Q: The target is a cupin region from an unclassified Synechococcus: MAHLKLTKRAARLIRPEERSEALHLAGVDITPLVSTDQSADYEFGVISGQEGHGPPPHSHPWDETYFVLRGEVVFGVGRDEQAFTQGALVHVPAGERHWFRFDQPGETVVVTGGHRAFAMFKGLADVPDGSPAEDYLAVALRYGEEDRRDG

The starting nanobody, numbered sequentially along its chain, is: QVQLQESGGGLVQAGGSLRLSCTASGRIYDDTYMGWFRQAPGKEREFVATVNYDGSKIDYADSVKGRFTISRDNAKNTVYLQMNSLKPEDTAVYYCAAFGLYPEYGLVYGFYWGQGTQVTVSS

Computed backbone of the complex, before any changes:
């Protein structure tokens, strides 16, 4: 008698026209393709943007790896600022302060490690414009990245 | 990269006062907010107060307005919570937090927590 339930996340075979709706956050569109309901180890998505758009300097406790698909994207990491086009890879280690901005309309893959980043991004995107700071903080707390310490 | 250490908790009678302190170590940027949250037994962690870097934007939970005052000393990388007119319902573990917030981008980042300090208000 098999008592072990083997639950697997379903495979995803997605054509571009079958992608989920993009989230608009930090001046860009983020399209989740593989999220934590499909993968225990990473999230995979696409970021697209118009000229002049991108997030300001920020950091988070997870790694992010970008792979430029088209257009031109300027990345800032520390004091380094460089423009990248199709085929370039930018890896941002956890905790590293960074920003990016599209210099030409474009698209990049984004991969994040082991966190519920897309769920948090959806929550943040759903907060109405002009909301008080505590509404954004409530989303971050729900999807918070820092574990409670033993003390 | 930011570590937070709270102090000043303890046992106090209803109507009394306490002052919590939280000192940050590591790099603090001028776009960083600091604040206090609390968690009572069996409840979710809830917002208490926040202050931005230059002190120009301060927010309080409705339940503490008029009784609690948040302040910040950037030279010491320290945030304070002066708690007056304490009530038994203020009993909780109080957590210091530091985070970045860009409202025009809808972006919250770098959320760091202290270990917490117990505040107990007896009736």
């Amino acid at each position: 008698m098999a008592h072990l339930k083997l639950t697997k996340r379903a495979a995803r075979l997605i054509r571009p026209e079958e992608r989920s709706e993009a989230l608009h956050l930090a001046g860009v569109d983020i399209t989740p393709l593989v999220s934590t309901d499909q993968s225990a180890d990473y999230e995979f998505g696409v970021i697209s943007g118009q000229e002049g758009h991108g997030p300001p300097p920020h950091s988070h406790p997870w790694d992010e790896t970008y792979f430029v698909l088209r257009g031109e994207v300027v990345f800032g990491v520390g004091r380094d600022e460089q423009a990248f086009t199709q085929g370039a890879l930018v890896h941002v280690p956890a905790g590293e302060r960074h920003w990016f901005r599209f210099d030409q309309p474009g698209e990049t893959v984004v991969v994040t490690g082991g966190h519920r980043a897309f769920a948090m991004f959806k929550g943040l995107a759903d907060v109405p414009d002009g909301s008080p700071a505590e509404d954004y903080l409530a989303v971050a707390l729900r999807y918070g990245e820092e574990d409670r310490r033993d003390g | 990269q930011v570590q937070l250490q709270e102090s000043g908790g303890g046992l106090v009678q209803a109507g009394g006062s306490l002052r919590l302190s939280c000192t940050a170590s590591g790099r603090i940027y001028d776009d960083t907010y600091m604040g206090w949250f609390r968690q009572a037994p069996g409840k979710e962690r809830e917002f208490v107060a926040t202050v931005n870097y230059d002190g120009s934007k301060i927010d309080y939970a409705d339940s503490v307005k008029g009784r609690f005052t948040i302040s910040r000393d950037n030279a010491k990388n320290t945030v304070y919570l002066q708690m007056n007119s304490l009530k038994p319902e203020d009993t909780a573990v109080y957590y210091c937090a530091a985070f970045g917030l860009y409202p025009e981008y809808g972006l919250v980042y770098g959320f760091y927590w202290g270990q917490g300090t117990q505040v107990t208000v007896s009736s």

All structures and binding effects here are predicted by computation, not measured.

Q: In the binder's CDR1, Ile28 has no steady contact and Tyr29 rests on target Arg97. Does p.Ile28Leu/p.Tyr29Asp weaken predicted binding?

A: No, it is about unchanged, so the starting design remains the template. Leu28 stays out of contact and Asp29 only grazes Arg97, suggesting that the ring at 29 contributes little.

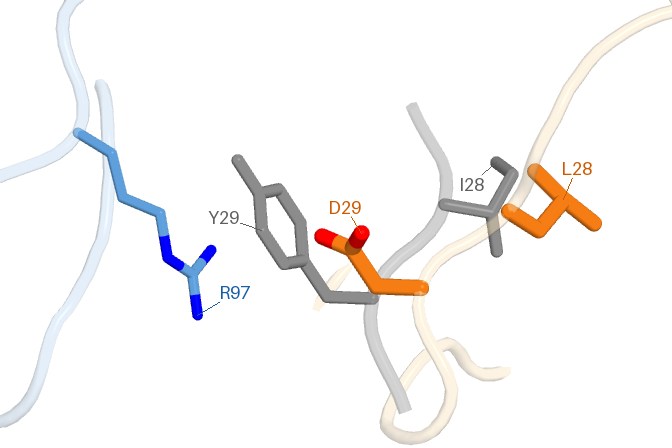
Changes p.Ile28Leu/p.Tyr29Asp with target Arg97; close-ups show old side chains in gray, new ones in orange and target residues in blue. Throughout, dashed lines are the polar contacts of just the one model drawn; a bond that most other predictions lack is treated as absent in the text.

Q: Besides Tyr29 on target Arg97, the binder has CDR3 Tyr105 against target Ala26 and Pro56, with a backbone hydrogen bond to Ala26. Would you expect p.Tyr29Gln/p.Tyr105Arg to bind more strongly or more weakly?

A: Much more weakly, and the template stays. No reliable binding arrangement emerges. Since position 29 tolerated aspartate, the likelier cause is putting charged arginine on a nonpolar patch.

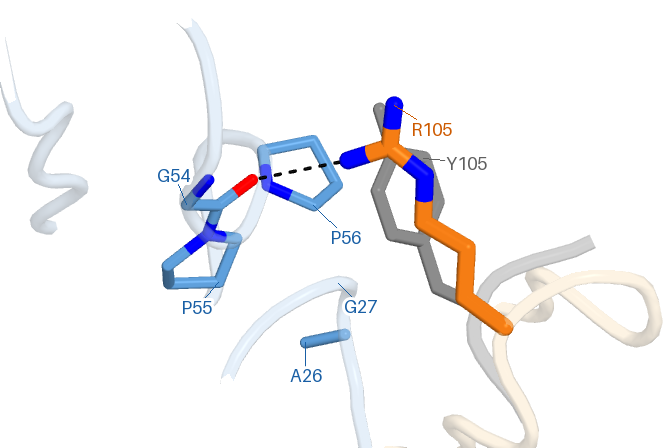
Change p.Tyr105Arg with target Ala26, Gly27, Gly54, Pro55 and Pro56.

Q: Binder Asp59 in CDR2 brushes target Ala133, and CDR3 Leu107 lies on target Pro56 and His58. Where does p.Asp59Ser/p.Leu107Ile stand in predicted binding?

A: Level with the template, which is kept. Ser59 makes no lasting contact. Ile107 keeps Pro56 and trades His58 for target Ala26 and Pro55, while binder Tyr109 gains a hydrogen bond to target Arg97. A similarly sized hydrophobic residue apparently serves as well.

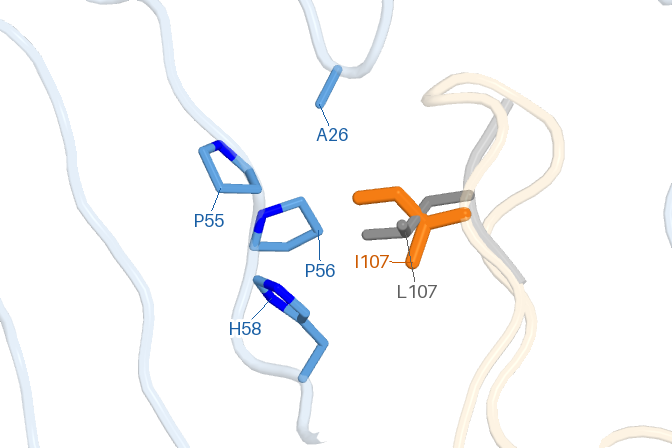
Change p.Leu107Ile with target Ala26, Pro55, Pro56 and His58.

Q: Binder Tyr102 sits on target Pro56 and hydrogen-bonds to the Pro57 backbone. Gly106 skims target Leu25, Leu124 and Tyr136, and Leu107 meets target Pro56 and His58. How should p.Tyr102Phe/p.Gly106Phe/p.Leu107Tyr rank in predicted binding?

A: Far below the template, with no dependable placement on the target. Phe102 lacks tyrosine's hydrogen-bonding hydroxyl, and two added rings may crowd CDR3, but these effects cannot be separated.

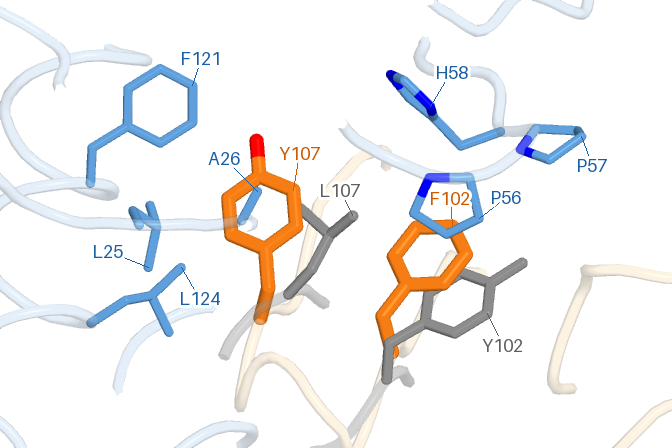
Changes p.Tyr102Phe/p.Leu107Tyr with target Leu25, Pro56, Pro57, His58 and Leu124.

Q: Binder Asp59 brushes target Ala133, and Leu101 packs against it. Does p.Asp59Tyr/p.Leu101Phe make a weaker binder in the model?

A: No, a stronger one, and it becomes the template. Tyr59 settles on Ala133, while Phe101 spans target Ala133, Tyr136 and Leu137. Binder Arg45 also gains a salt bridge to target Glu145 and escapes the like charge of target Arg148. Fuller coverage of the hydrophobic helix face plausibly helps, though neither change is isolated.

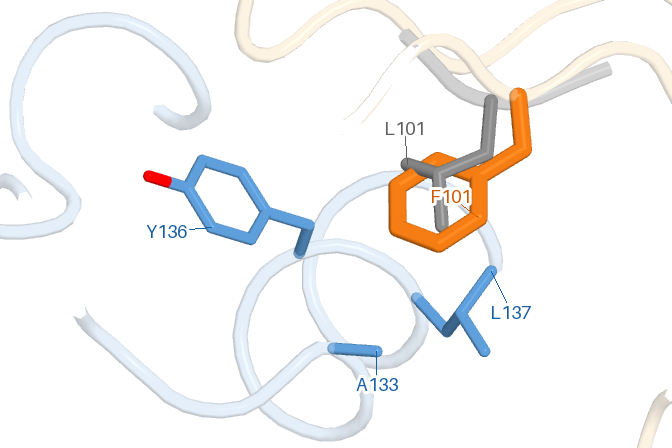
Change p.Leu101Phe with target Ala133, Tyr136 and Leu137.

Q: Binder Asp30 has no steady contact, Tyr102 holds target Pro56 and Pro57, and Val108 nestles against target Tyr136, Leu137 and Ala140. Would p.Asp30Ser/p.Tyr102Pro/p.Val108Leu be a stronger or weaker predicted binder?

A: Far weaker, so it is dropped. The model cannot dock it with confidence. Proline removes the ring and hydroxyl at 102 and constrains the backbone, while leucine may be too large at 108.

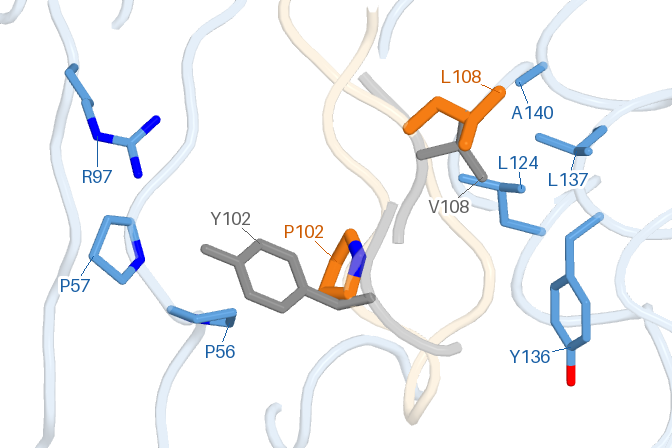
Changes p.Tyr102Pro/p.Val108Leu, laid onto the template's pose, with target Pro56, Pro57, Tyr136, Leu137 and Ala140.

Q: Binder Tyr102 holds those same prolines, and Tyr105 covers target Ala26 and Pro56. Phe111 touches target Ala140 and Arg148, its backbone hydrogen-bonding to the latter. Where does p.Tyr102Leu/p.Tyr105Lys/p.Phe111Tyr stand in predicted binding?

A: Far behind the template, and its position on the target is uncertain. Aromatic rings pack well against proline, so losing both tyrosines is a reasonable explanation, although Tyr111 could contribute.

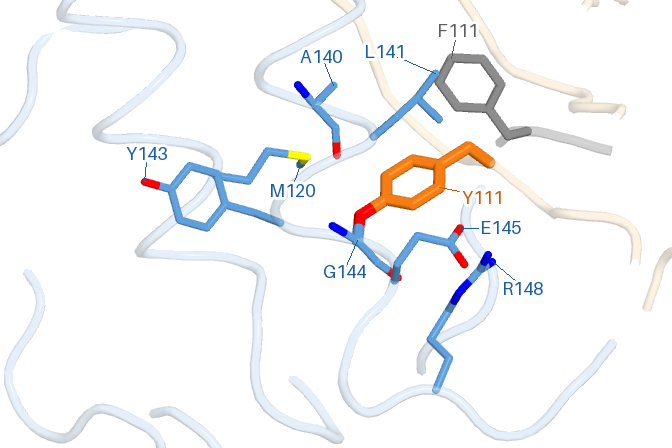
Change p.Phe111Tyr with target Ala140, Leu141, Gly144 and Arg148.

Q: Binder Ile28 and Ile58 have no steady contacts, and Tyr59 leans on target Ala133. How should p.Ile28Leu/p.Ile58Thr/p.Tyr59Asp rank in predicted binding?

A: Above the template, which it replaces. Leu28 and Thr58 stay off the target, and the restored Asp59 just grazes target Pro132 and Ala133. Binder Phe37 and Phe111 gain target Leu137 and Leu141 respectively, while Phe101 and Arg45 lose them. This reshuffling does not clearly explain the gain, but Tyr59 appears dispensable.

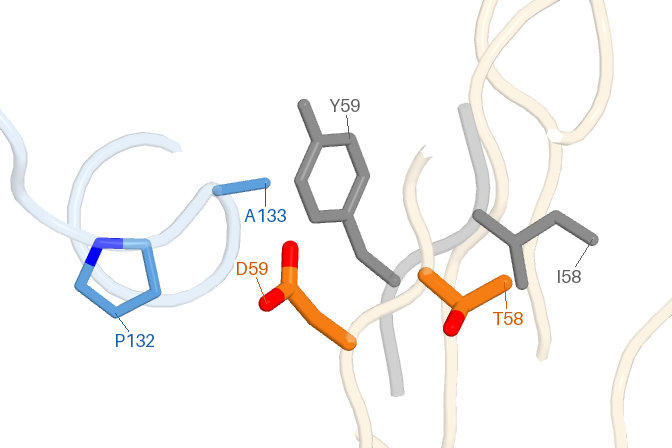
Changes p.Ile58Thr/p.Tyr59Asp with target Pro132 and Ala133.

Q: Binder Phe99 presses on target Leu137, and Leu107 on target Pro56 and His58. Does p.Phe99Trp/p.Leu107Ser weaken predicted binding?

A: Yes, greatly, and the template stands. No convincing complex is found. Serine gives up the hydrophobic bulk that leucine and isoleucine share, and tryptophan may overfill position 99; either could be responsible.

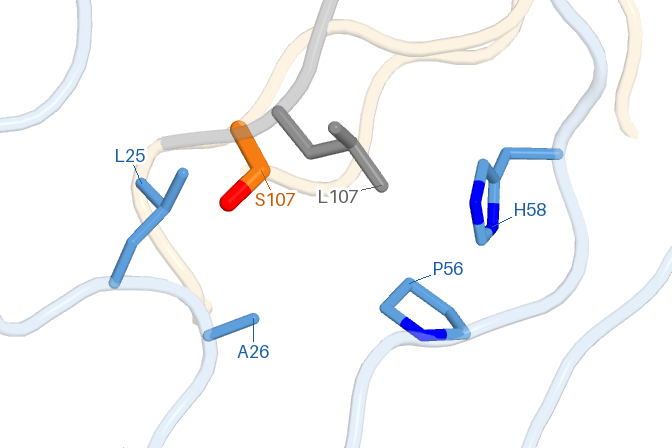
Change p.Leu107Ser with target Leu25, Ala26, Pro56 and His58.

Q: Binder Phe101 covers target Ala133 and Tyr136, with Leu107 still on target Pro56 and His58. Would you expect p.Phe101Ala/p.Leu107Met to be stronger or weaker?

A: Weaker, so it is not kept. Met107 retains both contacts and adds target Ala26 and Pro55, but Ala101 hardly reaches Ala133 and loses Tyr136. Binder Tyr33 picks up Ala133, while Phe47 loses target Leu137. The missing ring at 101 is the likelier cost.

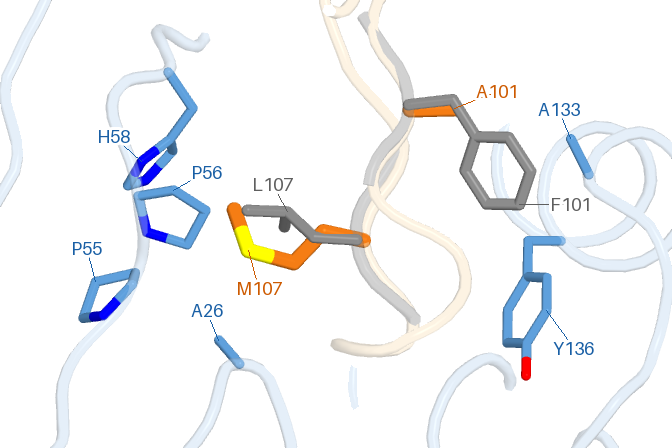
Changes p.Phe101Ala/p.Leu107Met with target Ala26, Pro55, Pro56, His58, Ala133 and Tyr136.

Q: Binder Phe101 has those same partners, and Tyr105 lies on target Ala26 and Pro56, bonded backbone to backbone with Ala26. Where does p.Phe101Leu/p.Tyr105Phe stand in predicted binding?

A: Behind the template. Phe105 preserves the tyrosine's contacts, whereas Leu101 reaches only target Ala133. Binder Tyr102 and Phe111 also lose packing on target Pro57 and Leu141 respectively. Again the evidence suggests that position 101 benefits from a ring reaching target Tyr136.

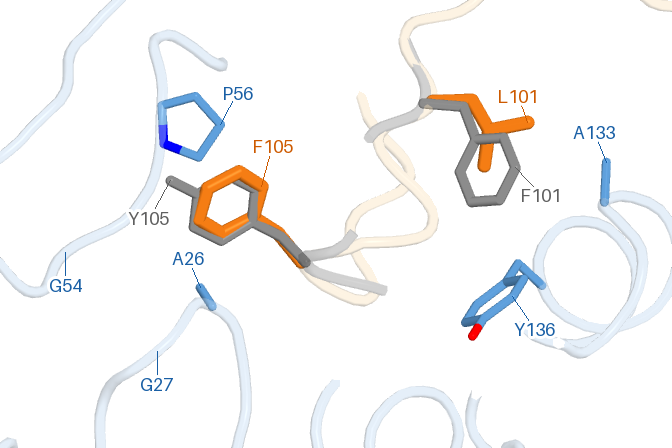
Changes p.Phe101Leu/p.Tyr105Phe with target Ala26, Pro56, Ala133 and Tyr136.

Q: Binder Lys57 has no steady contact, and Gly106 skims target Leu25, Leu124 and Tyr136. How should p.Lys57Ser/p.Gly106Arg rank in predicted binding?

A: Above the template, and both changes carry forward. Arg106 packs against Leu25 and Tyr136, hydrogen-bonds to the backbones of target Leu124 and Val127, and forms a salt bridge with target Asp129. Its long stem and charged tip suit a site with hydrophobic walls and a polar end. Binder Tyr105 also gains target Gly27 and Pro55, and Asp59 bonds to the target Ala133 backbone. Ser57 stays out of contact, so arginine probably drives the gain.

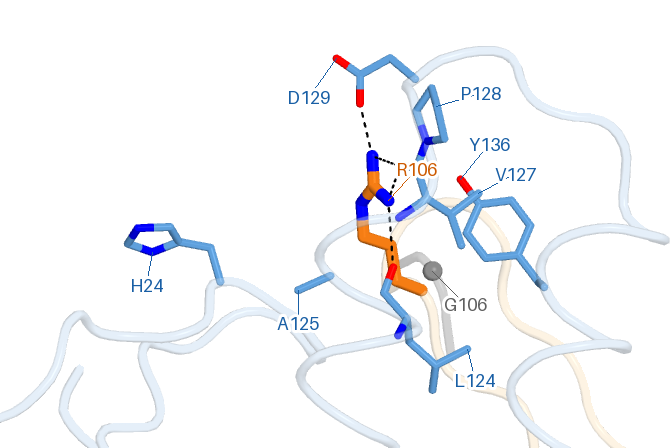
Change p.Gly106Arg with target Leu124, Val127, Asp129 and Tyr136.

Q: Binder Arg106 now makes that network, while Tyr112 has no steady contact. Does p.Arg106Phe/p.Tyr112Lys weaken predicted binding?

A: Yes, so the template is retained. Phe106 still packs on target Leu25 and Tyr136, but loses the hydrogen bonds and salt bridge. With Lys112 also off the target, this suggests that filling the space is only part of arginine's value.

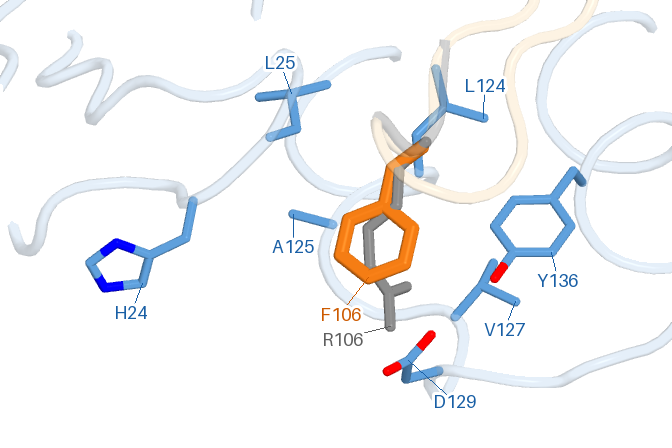
Change p.Arg106Phe with target Leu25, Leu124, Val127, Asp129 and Tyr136.

Q: Binder Tyr102 engages target Pro56 and the Pro57 backbone, Arg106 bridges to target Asp129, and Val108 touches target Tyr136 and Ala140. Would p.Tyr102Ile/p.Arg106Ile/p.Val108Phe be a stronger or weaker predicted binder?

A: Much weaker, and it is discarded. Ile102 and Ile106 keep their packing but lose their polar bonds. Phe108 additionally reaches target Met120, Leu124 and Leu137, yet the binder shifts, and its Asp31 loses a salt bridge to target Arg97. The extra hydrophobic contact apparently cannot compensate, and the bulkier ring may cause the shift.

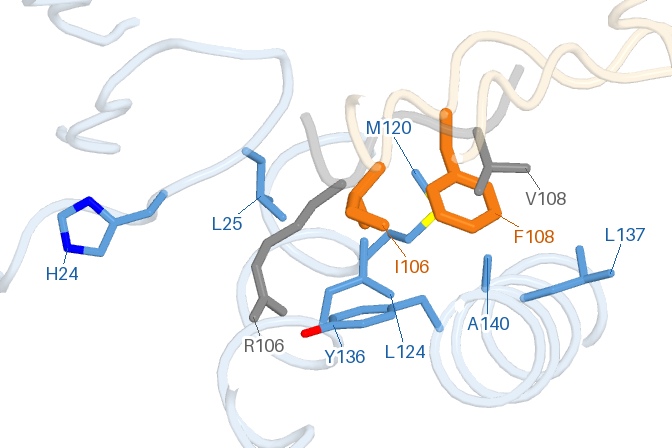
Changes p.Arg106Ile/p.Val108Phe with target Leu25, Met120, Leu124, Tyr136, Leu137 and Ala140.

Q: Binder Tyr105 covers target Ala26, Gly27, Pro55 and Pro56, and Arg106 holds its polar network. Tyr109 rests on target His58 and Ser59 and hydrogen-bonds to target Arg97. Where does p.Tyr105Leu/p.Arg106Phe/p.Tyr109Ile stand in predicted binding?

A: Far behind the template, with the binder displaced. Leu105 keeps only Pro56, losing the backbone bond to Ala26, and Phe106 keeps only target Tyr136. Ile109 touches target His58 and His60 but no longer bonds to Arg97. Loosening several CDR3 anchors together probably accounts for the drop.

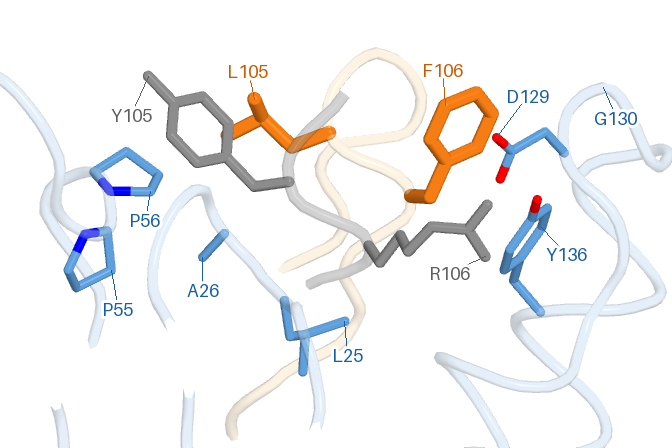
Changes p.Tyr105Leu/p.Arg106Phe with target Leu25, Ala26, Pro55, Pro56, Asp129 and Tyr136.

Q: Which design comes out best overall?

A: The mutant carrying p.Ile28Leu/p.Lys57Ser/p.Ile58Thr/p.Leu101Phe/p.Gly106Arg relative to the start. It is predicted to bind far better, with a confidently modelled interface.

Its sequence is: QVQLQESGGGLVQAGGSLRLSCTASGRLYDDTYMGWFRQAPGKEREFVATVNYDGSSTDYADSVKGRFTISRDNAKNTVYLQMNSLKPEDTAVYYCAAFGFYPEYRLVYGFYWGQGTQVTVSS

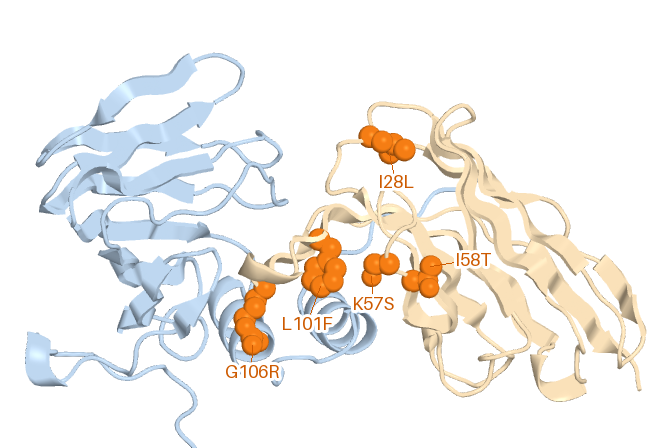
The whole final complex, with the target pale blue, the binder pale orange and side chains that differ from the start as orange spheres.

Q: What does this target want from a binder?

A: The predictions favor a CDR3 that spans two surfaces. On the target's loops around Ala26 and Pro55 to Ser59, they favor binder Tyr102, Tyr105 and Tyr109 for ring packing and hydrogen bonds, with a medium hydrophobic residue such as leucine or isoleucine at 107. On the target helix from Ala133 to Leu141, they favor Phe101 and a compact Val108, supported by Phe99, Phe111 and framework Phe37, Phe47 and Trp113. Between these surfaces they favor Arg106, reaching target Asp129 and nearby backbone. At the edge, binder Asp31 pairs with target Arg97, while binder positions 28, 29 and 57 to 59 appear more forgiving.

The predictions argue against replacing Tyr102, shrinking Phe101, putting a charge at 105, or making 106 purely hydrophobic. Serine or tyrosine at 107 and extra bulk at 99 or 108 also look risky. All these changes came in combinations, so individual blame remains an inference.